The target is DUF6894 domain-containing protein: MPRYFFHVRDAQGLSVDMEGAILSTDEQAKREAVQAAKEMLAEKILRDEILDGAAFEVVRSDGILIAKIPLKSVIRLK

The starting antibody Fv, with heavy (H:) and light (L:) chains each numbered sequentially: VH: QVQLQESGPGLVKPSQTLSLTCSFSGFSLSTPVYAVGWIRQPSGKGLEWLAYIHSEDEKRYNPSLKSRLTISKDTSKNQVSLKITSVTAADTAVYFCARNDSNLFFYWGQGTLVTVSS VL: DIQMTQSTSSLSASVGDRVTITCRASQRIDEYLAWYQQKPGKAVKLLIYYADDLRSGVPSRFSGSGSGTDYTLTISSLQQEDFATYFCQQLYTGNLTFGQGTKLEIK

Modelled complex:
Amino acid sequence: MPRYFFHVRDAQGLSVDMEGAILSTDEQAKREAVQAAKEMLAEKILRDEILDGAAFEVVRSDGILIAKIPLKSVIRLK
Amino acid sequence: QVQLQESGPGLVKPSQTLSLTCSFSGFSLSTPVYAVGWIRQPSGKGLEWLAYIHSEDEKRYNPSLKSRLTISKDTSKNQVSLKITSVTAADTAVYFCARNDSNLFFYWGQGTLVTVSS
Amino acid sequence: DIQMTQSTSSLSASVGDRVTITCRASQRIDEYLAWYQQKPGKAVKLLIYYADDLRSGVPSRFSGSGSGTDYTLTISSLQQEDFATYFCQQLYTGNLTFGQGTKLEIK
């Protein structure tokens, strides 16, 4: 099963996920990243922090970018 | 601060093997997000990605050239090497190495010219 | 293989002009696109990634836009140092491809 890394990029730079997670599929990795983005967004909202364009960069162990998931993209708005 | 520098032979005869070395500082290929890649540019033409190598020897090659390419690294020396076999005049170009983060080339070397000529 | 096409190979403009450079992908790349600047004798610089995210340190006169297959780089008020060749790159697949480049020249 591949290892997936969940790096976070914002205006300050890149926060590297040194450990990653072993997951069965690219689709599972995307779902995990969406959930992580919701959690991080909720924390930032509770702390009145600026989102600063933050996004997860989901990278498989062979270096392939699976998805970019902006924190803003997980908000449902009418 | 991230720096990369290419070194190569300058001149190579047709049918020989072209060997290039990228020496870098300010990061390590032990960090999973980072790779070092090679891109070339023939005079007056566009950029062509050749290969990159990540930590743990994960490699990717341009499919149109992969039978002629070998990329390798020496993590302890912060070096990445590229070999191109059976060169022709079509391989004359400026060769760049660059650090790749998540398919993006954030830092580039200055480039080194390689001329293939009899 | 995703082909990236910059239909204009050379563009002439004057300092102060608003300049738009276009890039088209042979299939949807859904904003997984970067723009690079190249000047002779200098290292290539990444300007914009993910179609519209400006790299730290790049002047705000540079902006990117687009979706699906069609993307643009805009320079709102051209400066002397902006005369260069500009390349787009798709990052949708691991088989990275660049556009042919658009050379921006002094009129």

All structures and outcomes here are computed predictions, and none has been tested by experiment.

Problem: In the first trial, how do H:V33Q and L:Y49Q affect the starting design?

Solution: The variant ranks lower, so the start remains the parent, the best design so far. In the parent, H:V33 in CDR-H1 rests against target H7, L14 and V16, and framework residue L:Y49 lies against target R9. Polar glutamine may be a poor substitute for these packing surfaces, but the variant's placement is too uncertain to tell.

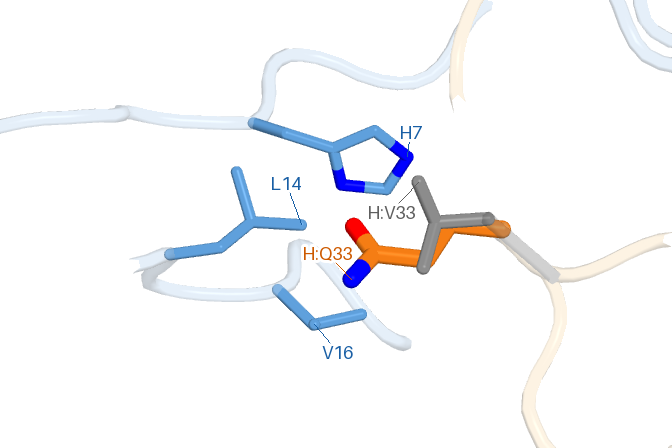
H:V33Q is overlaid on the parent's pose near target H7, L14 and V16, with the old side chain gray, the new one orange and target residues blue. The close-ups each come from a single predicted structure, whose polar contacts are dashed; only those that persist from model to model count as bonds in the text.

Problem: What happens with H:H54Y and L:G94V?

Solution: Predicted binding is reduced, and the parent stays. H:H54 in CDR-H2 sits against target G63, while L:G94 in CDR-L3 only grazes target I64. Both replacements are larger and might crowd this target loop, though no reliable complex emerges.

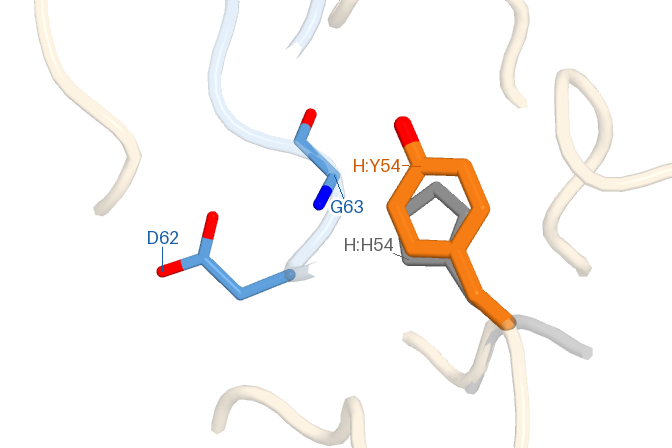
H:H54Y is overlaid on the parent's pose beside target D62 and G63.

Problem: How does the design fare with two new aromatic rings, H:R60F and L:D53Y?

Solution: It ranks lower and is set aside. The parent's H:R60 contacts target I64, and L:D53 in CDR-L2 forms a salt bridge with target K68. The new contacts are uncertain, but neutral tyrosine cannot keep that charge pair, a plausible cost.

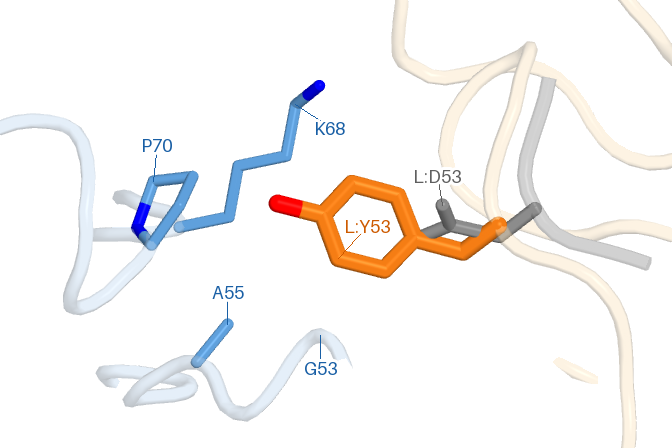
L:D53Y is shown with target G53, A55, K68 and P70.

Problem: What is the effect of H:N103R with L:Y32W?

Solution: The pair is predicted to diminish binding and is dropped. H:N103 in CDR-H3 and L:Y32 in CDR-L1 both meet target L65; the tyrosine also contacts target A67 and K68, hydrogen bonding to the latter's backbone. The bulkier replacements may not fit here, although the variant cannot be placed reliably.

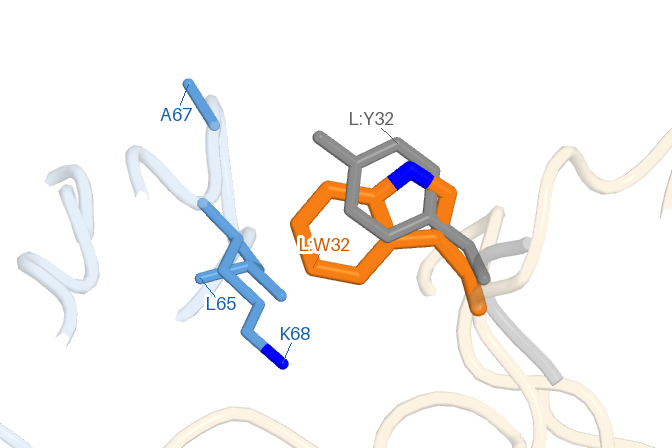
L:Y32W appears beside target L65, A67 and K68.

Problem: Where does a variant with H:T31I and H:E58S rank?

Solution: It ranks higher and becomes the parent. H:I31 keeps threonine's contact with target V16, offering that hydrophobic residue a fully nonpolar partner. H:S58 still touches target D62 and adds a hydrogen bond to the backbone of target S61. Removing a negative charge beside the aspartate may also ease repulsion, but either change could account for the gain.

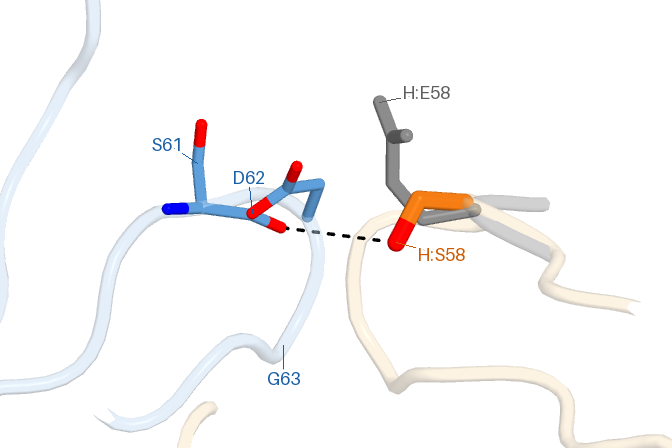
H:E58S is shown with target S61, D62 and G63.

Problem: What do H:P32L and L:Y50Q do to this parent?

Solution: Predicted binding is sharply reduced, so neither is kept. H:P32 nestles against target F5 and M18. L:Y50 hydrogen bonds to target E57 and lies against E57, L65 and K68. With no trustworthy pose for the variant, one inference is that flexible side chains cannot reproduce the fit of these rings.

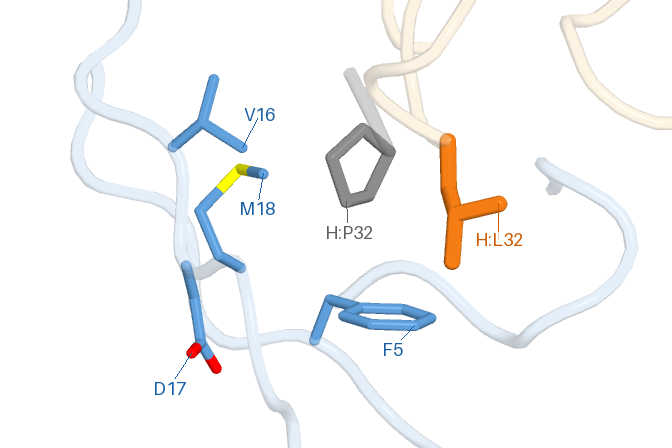
H:P32L is drawn among target F5, V16, D17 and M18.

Problem: How do the conservative changes H:S58T and H:F106Y compare with the parent?

Solution: Together they rank lower and are discarded. H:S58 bonds to the backbone of target S61, and H:F106 in CDR-H3 rests on target R9. An added methyl or hydroxyl might disturb either contact, but the new geometry is unresolved.

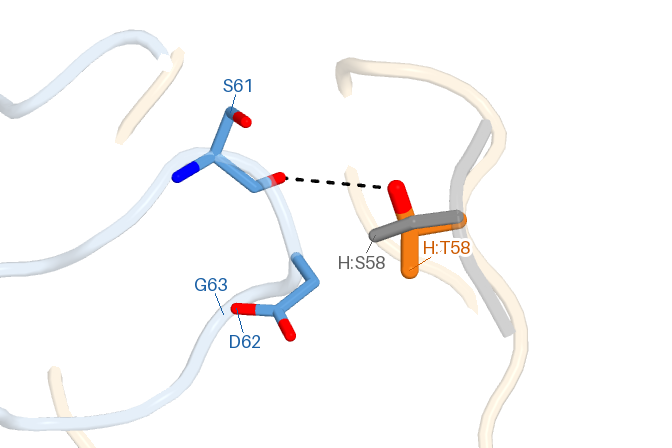
H:S58T appears next to target S61, D62 and G63.

Problem: What about H:S58I with L:L91M?

Solution: Predicted binding is essentially unchanged, and the parent stays. H:I58 touches target D62 but loses the hydrogen bond to S61, while L:M91, like leucine, only brushes target L65. Contacts of H:N103 with target L65 and L:Y32 with target A67 also disappear. These losses do not explain the tie, which suggests that the serine's bond is dispensable.

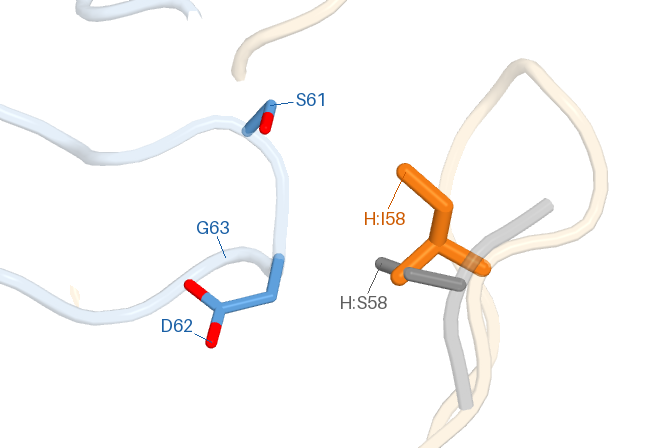
H:S58I is shown beside target S61, D62 and G63.

Problem: What follows when H:N103R is paired with L:Y32F?

Solution: This variant ranks far lower and is dropped. In the parent, both positions contact target L65. Phenylalanine lacks the hydroxyl for bonding to the backbone of target K68, and arginine would bring a long, charged side chain near the target leucine. Either could matter, and there is no dependable pose to distinguish them.

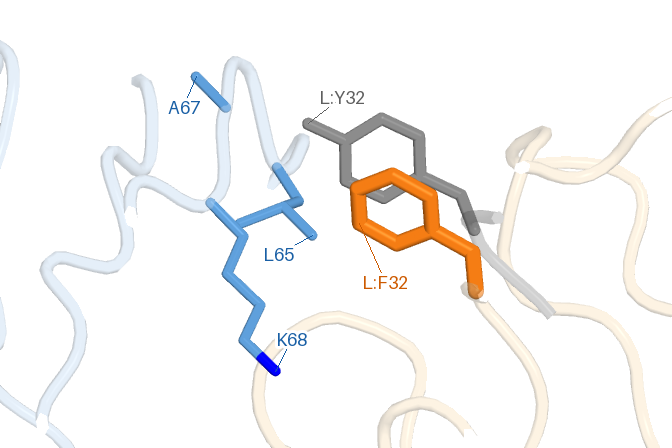
L:Y32F is drawn with target L65, A67 and K68.

Problem: How does the parent respond to H:V33G and H:D101E?

Solution: Predicted binding is greatly improved, making this the new parent. H:G33 only skims target H7, L14 and V16, where valine makes full contact, and the longer H:E101 preserves aspartate's salt bridge with target R9. Elsewhere, H:Y52 and H:N103 gain hydrogen bonds to the backbone of target G63, while H:N103 loses its packing against target L65. Less bulk and a longer reach may let the loops settle better, though the trial does not separate the two.

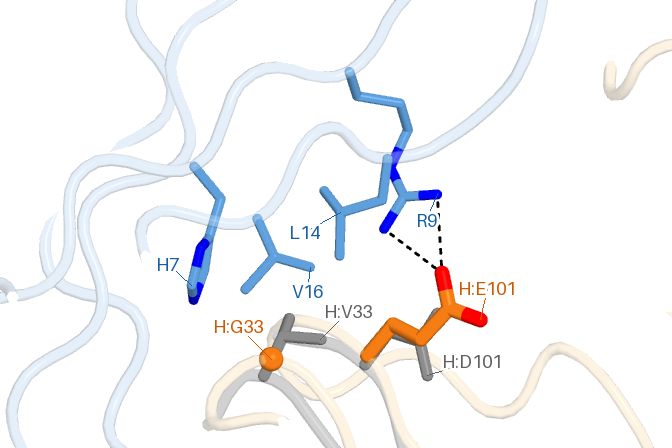
H:V33G and H:D101E are shown with target H7, R9, L14 and V16.

Problem: What comes of H:P32M together with L:Y50H?

Solution: They are predicted to diminish binding severely, and the parent stands. H:P32 contacts target F5 and M18, while L:Y50 bonds to target E57 and touches K68. Methionine gives up proline's backbone constraint, and histidine may be too short to reach the glutamate. Both explanations are tentative because the variant's position is unclear.

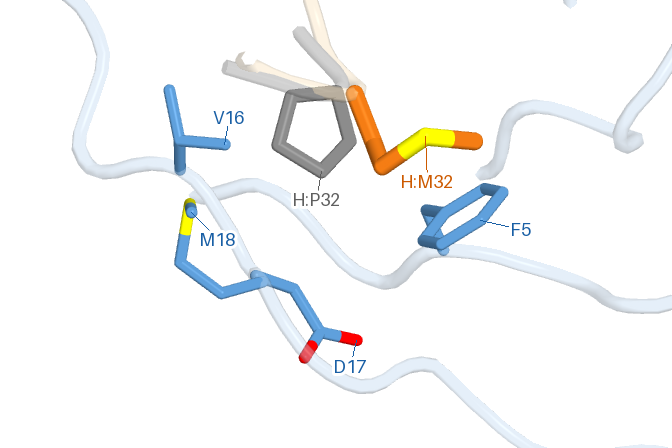
H:P32M appears among target F5, V16, D17 and M18.

Problem: Where do H:P32S and H:S102D leave the design?

Solution: It ranks much lower, so both changes are discarded. Serine offers less nonpolar surface than proline to target F5 and M18. H:S102 in CDR-H3 hydrogen bonds to target E57, so aspartate there would put two negative charges together. Repulsion is plausible, though the new contacts cannot be trusted.

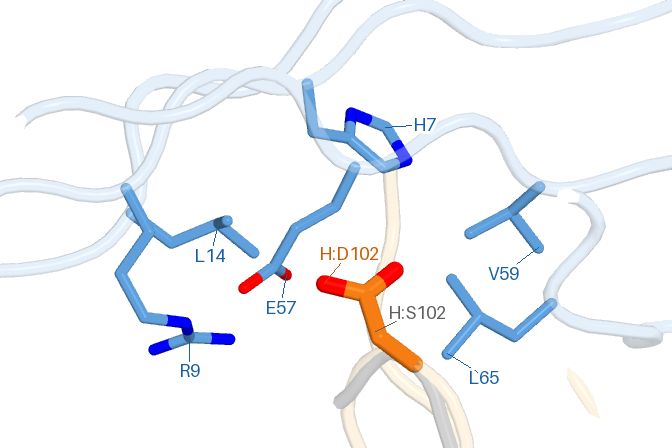
H:S102D is overlaid on the parent's pose near target residues including R9, E57 and V59.

Problem: What results from combining H:H54N with L:Y32F?

Solution: The combination is predicted to boost binding and becomes the parent. H:N54 trades histidine's contact with target G63 for a hydrogen bond to the backbone of target S61, which H:E56 now touches too. L:F32 stays against target L65 but loses tyrosine's bond to K68. Bonds from H:S58 to the target backbone at S61, and from H:N103 at G63 and L65, also vanish. Since L:Y32F is tolerated here, H:N103R may explain its earlier poor showing, although the parents differ.

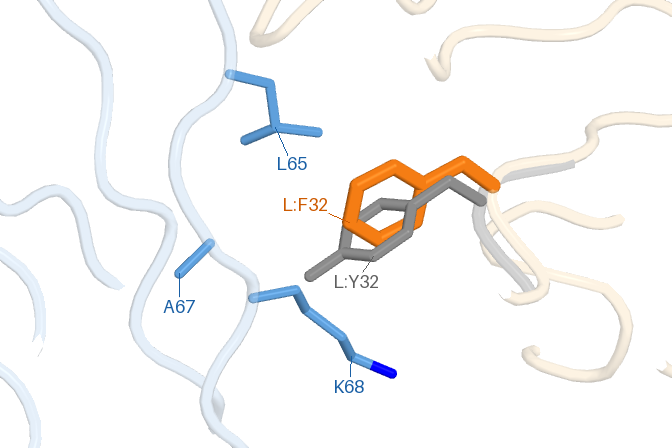
L:Y32F is shown next to target L65, A67 and K68.

Problem: How do the neighboring changes H:P32I and H:G33S fare?

Solution: Predicted binding is greatly reduced, and neither carries forward. H:I32 keeps target F5 but loses M18, which H:I31 picks up, and H:S33 sits against target H7, which glycine hardly reaches. H:Y52 loses its bond to target G63, and H:E56 its contacts with target F5 and S61. Reshaping CDR-H1 thus seems to unsettle CDR-H2.

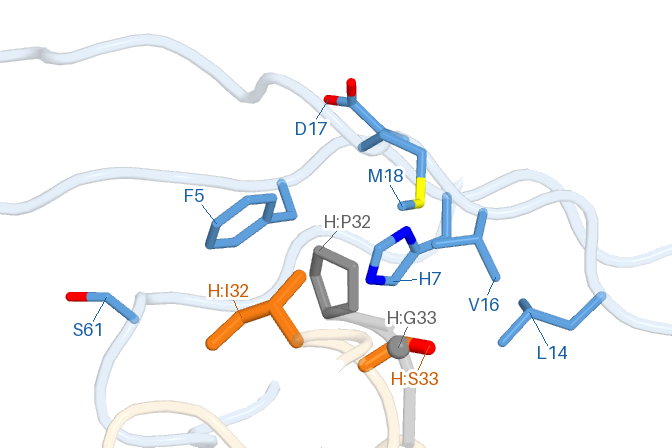
H:P32I and H:G33S are drawn with target residues including F5, H7, M18 and S61.

Problem: What is the outcome of H:G33A with L:L91D?

Solution: The variant ranks far below the parent, which is retained. H:A33 makes fuller contact than glycine with target H7 and V16, H:I31 gains target M18, and L:D91, like leucine, scarcely meets target L65. The contacts do not explain the drop. Even a methyl may be unwelcome at H:33, or partly burying a charge at L:91 may be costly.

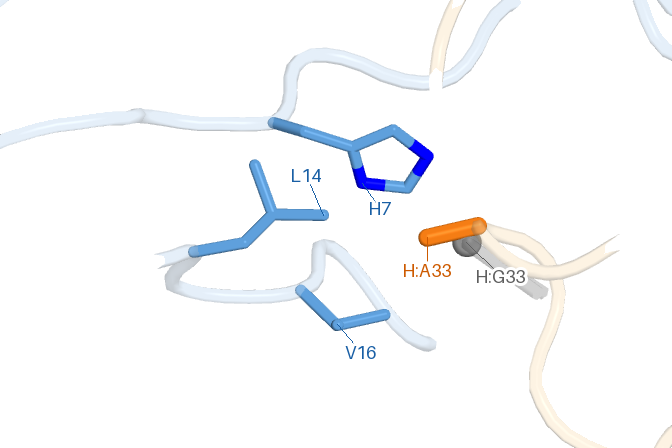
H:G33A appears beside target H7, L14 and V16.

Problem: What do H:S102R and L:F32M bring?

Solution: They are predicted to diminish binding strongly and are not kept. In the parent, H:S102 bonds to target E57 and L:F32 leans on target L65. Arginine complements the glutamate's charge but may be too large, while methionine lacks the ring's flat packing face. No reliable pose is available to check either idea.

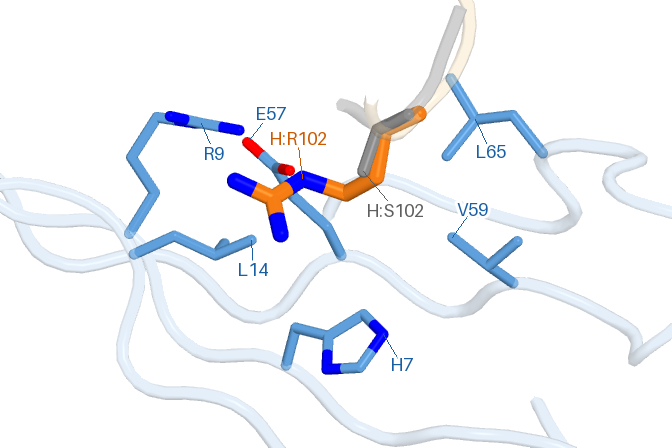
H:S102R is overlaid on the parent's pose near target residues including R9, E57 and L65.

The best design overall carries H:T31I, H:V33G, H:H54N, H:E58S, H:D101E and L:Y32F, and ranks far higher than the start: VH: QVQLQESGPGLVKPSQTLSLTCSFSGFSLSIPGYAVGWIRQPSGKGLEWLAYINSEDSKRYNPSLKSRLTISKDTSKNQVSLKITSVTAADTAVYFCARNESNLFFYWGQGTLVTVSS VL: DIQMTQSTSSLSASVGDRVTITCRASQRIDEFLAWYQQKPGKAVKLLIYYADDLRSGVPSRFSGSGSGTDYTLTISSLQQEDFATYFCQQLYTGNLTFGQGTKLEIK

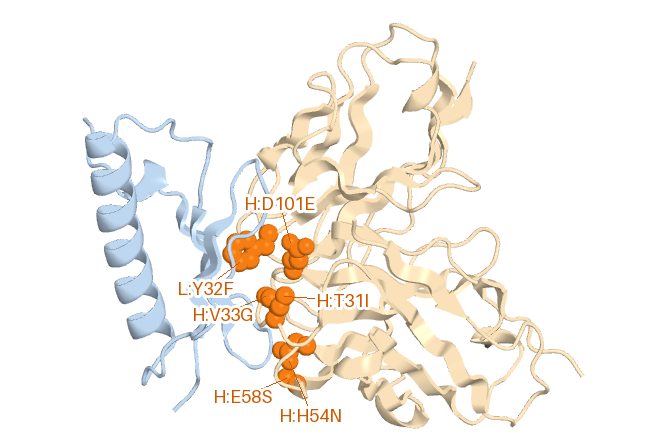
The whole final complex shows the target in pale blue and the binder in pale orange, with side chains that differ from the start as orange spheres.

In this confidently modelled interface, the predictions favor nonpolar partners for the target's hydrophobic residues: H:I31 on V16, H:P32 on F5 and M18, and L:F32 on L65, with glycine leaving room at H:33. Acidic side chains meet the target's basic strand residues, H:E101 pairing with R9 and L:D53 with K68. The rings of H:F106 and L:Y49 also rest on target R9, while the hydroxyls of H:S102 and L:Y50 suit target E57. Along the target loop from S61 to I64, neutral polar H:Y52, H:N54 and H:S58 bond to the backbone, and H:R60 contacts I64.

Because every trial pairs two changes, individual preferences remain inferences. The predictions weigh most against variants that replace H:P32 or L:Y50, enlarge H:G33, or put either charge at H:102. They also disfavor those with arginine at H:103 or without the acidic partner for target K68.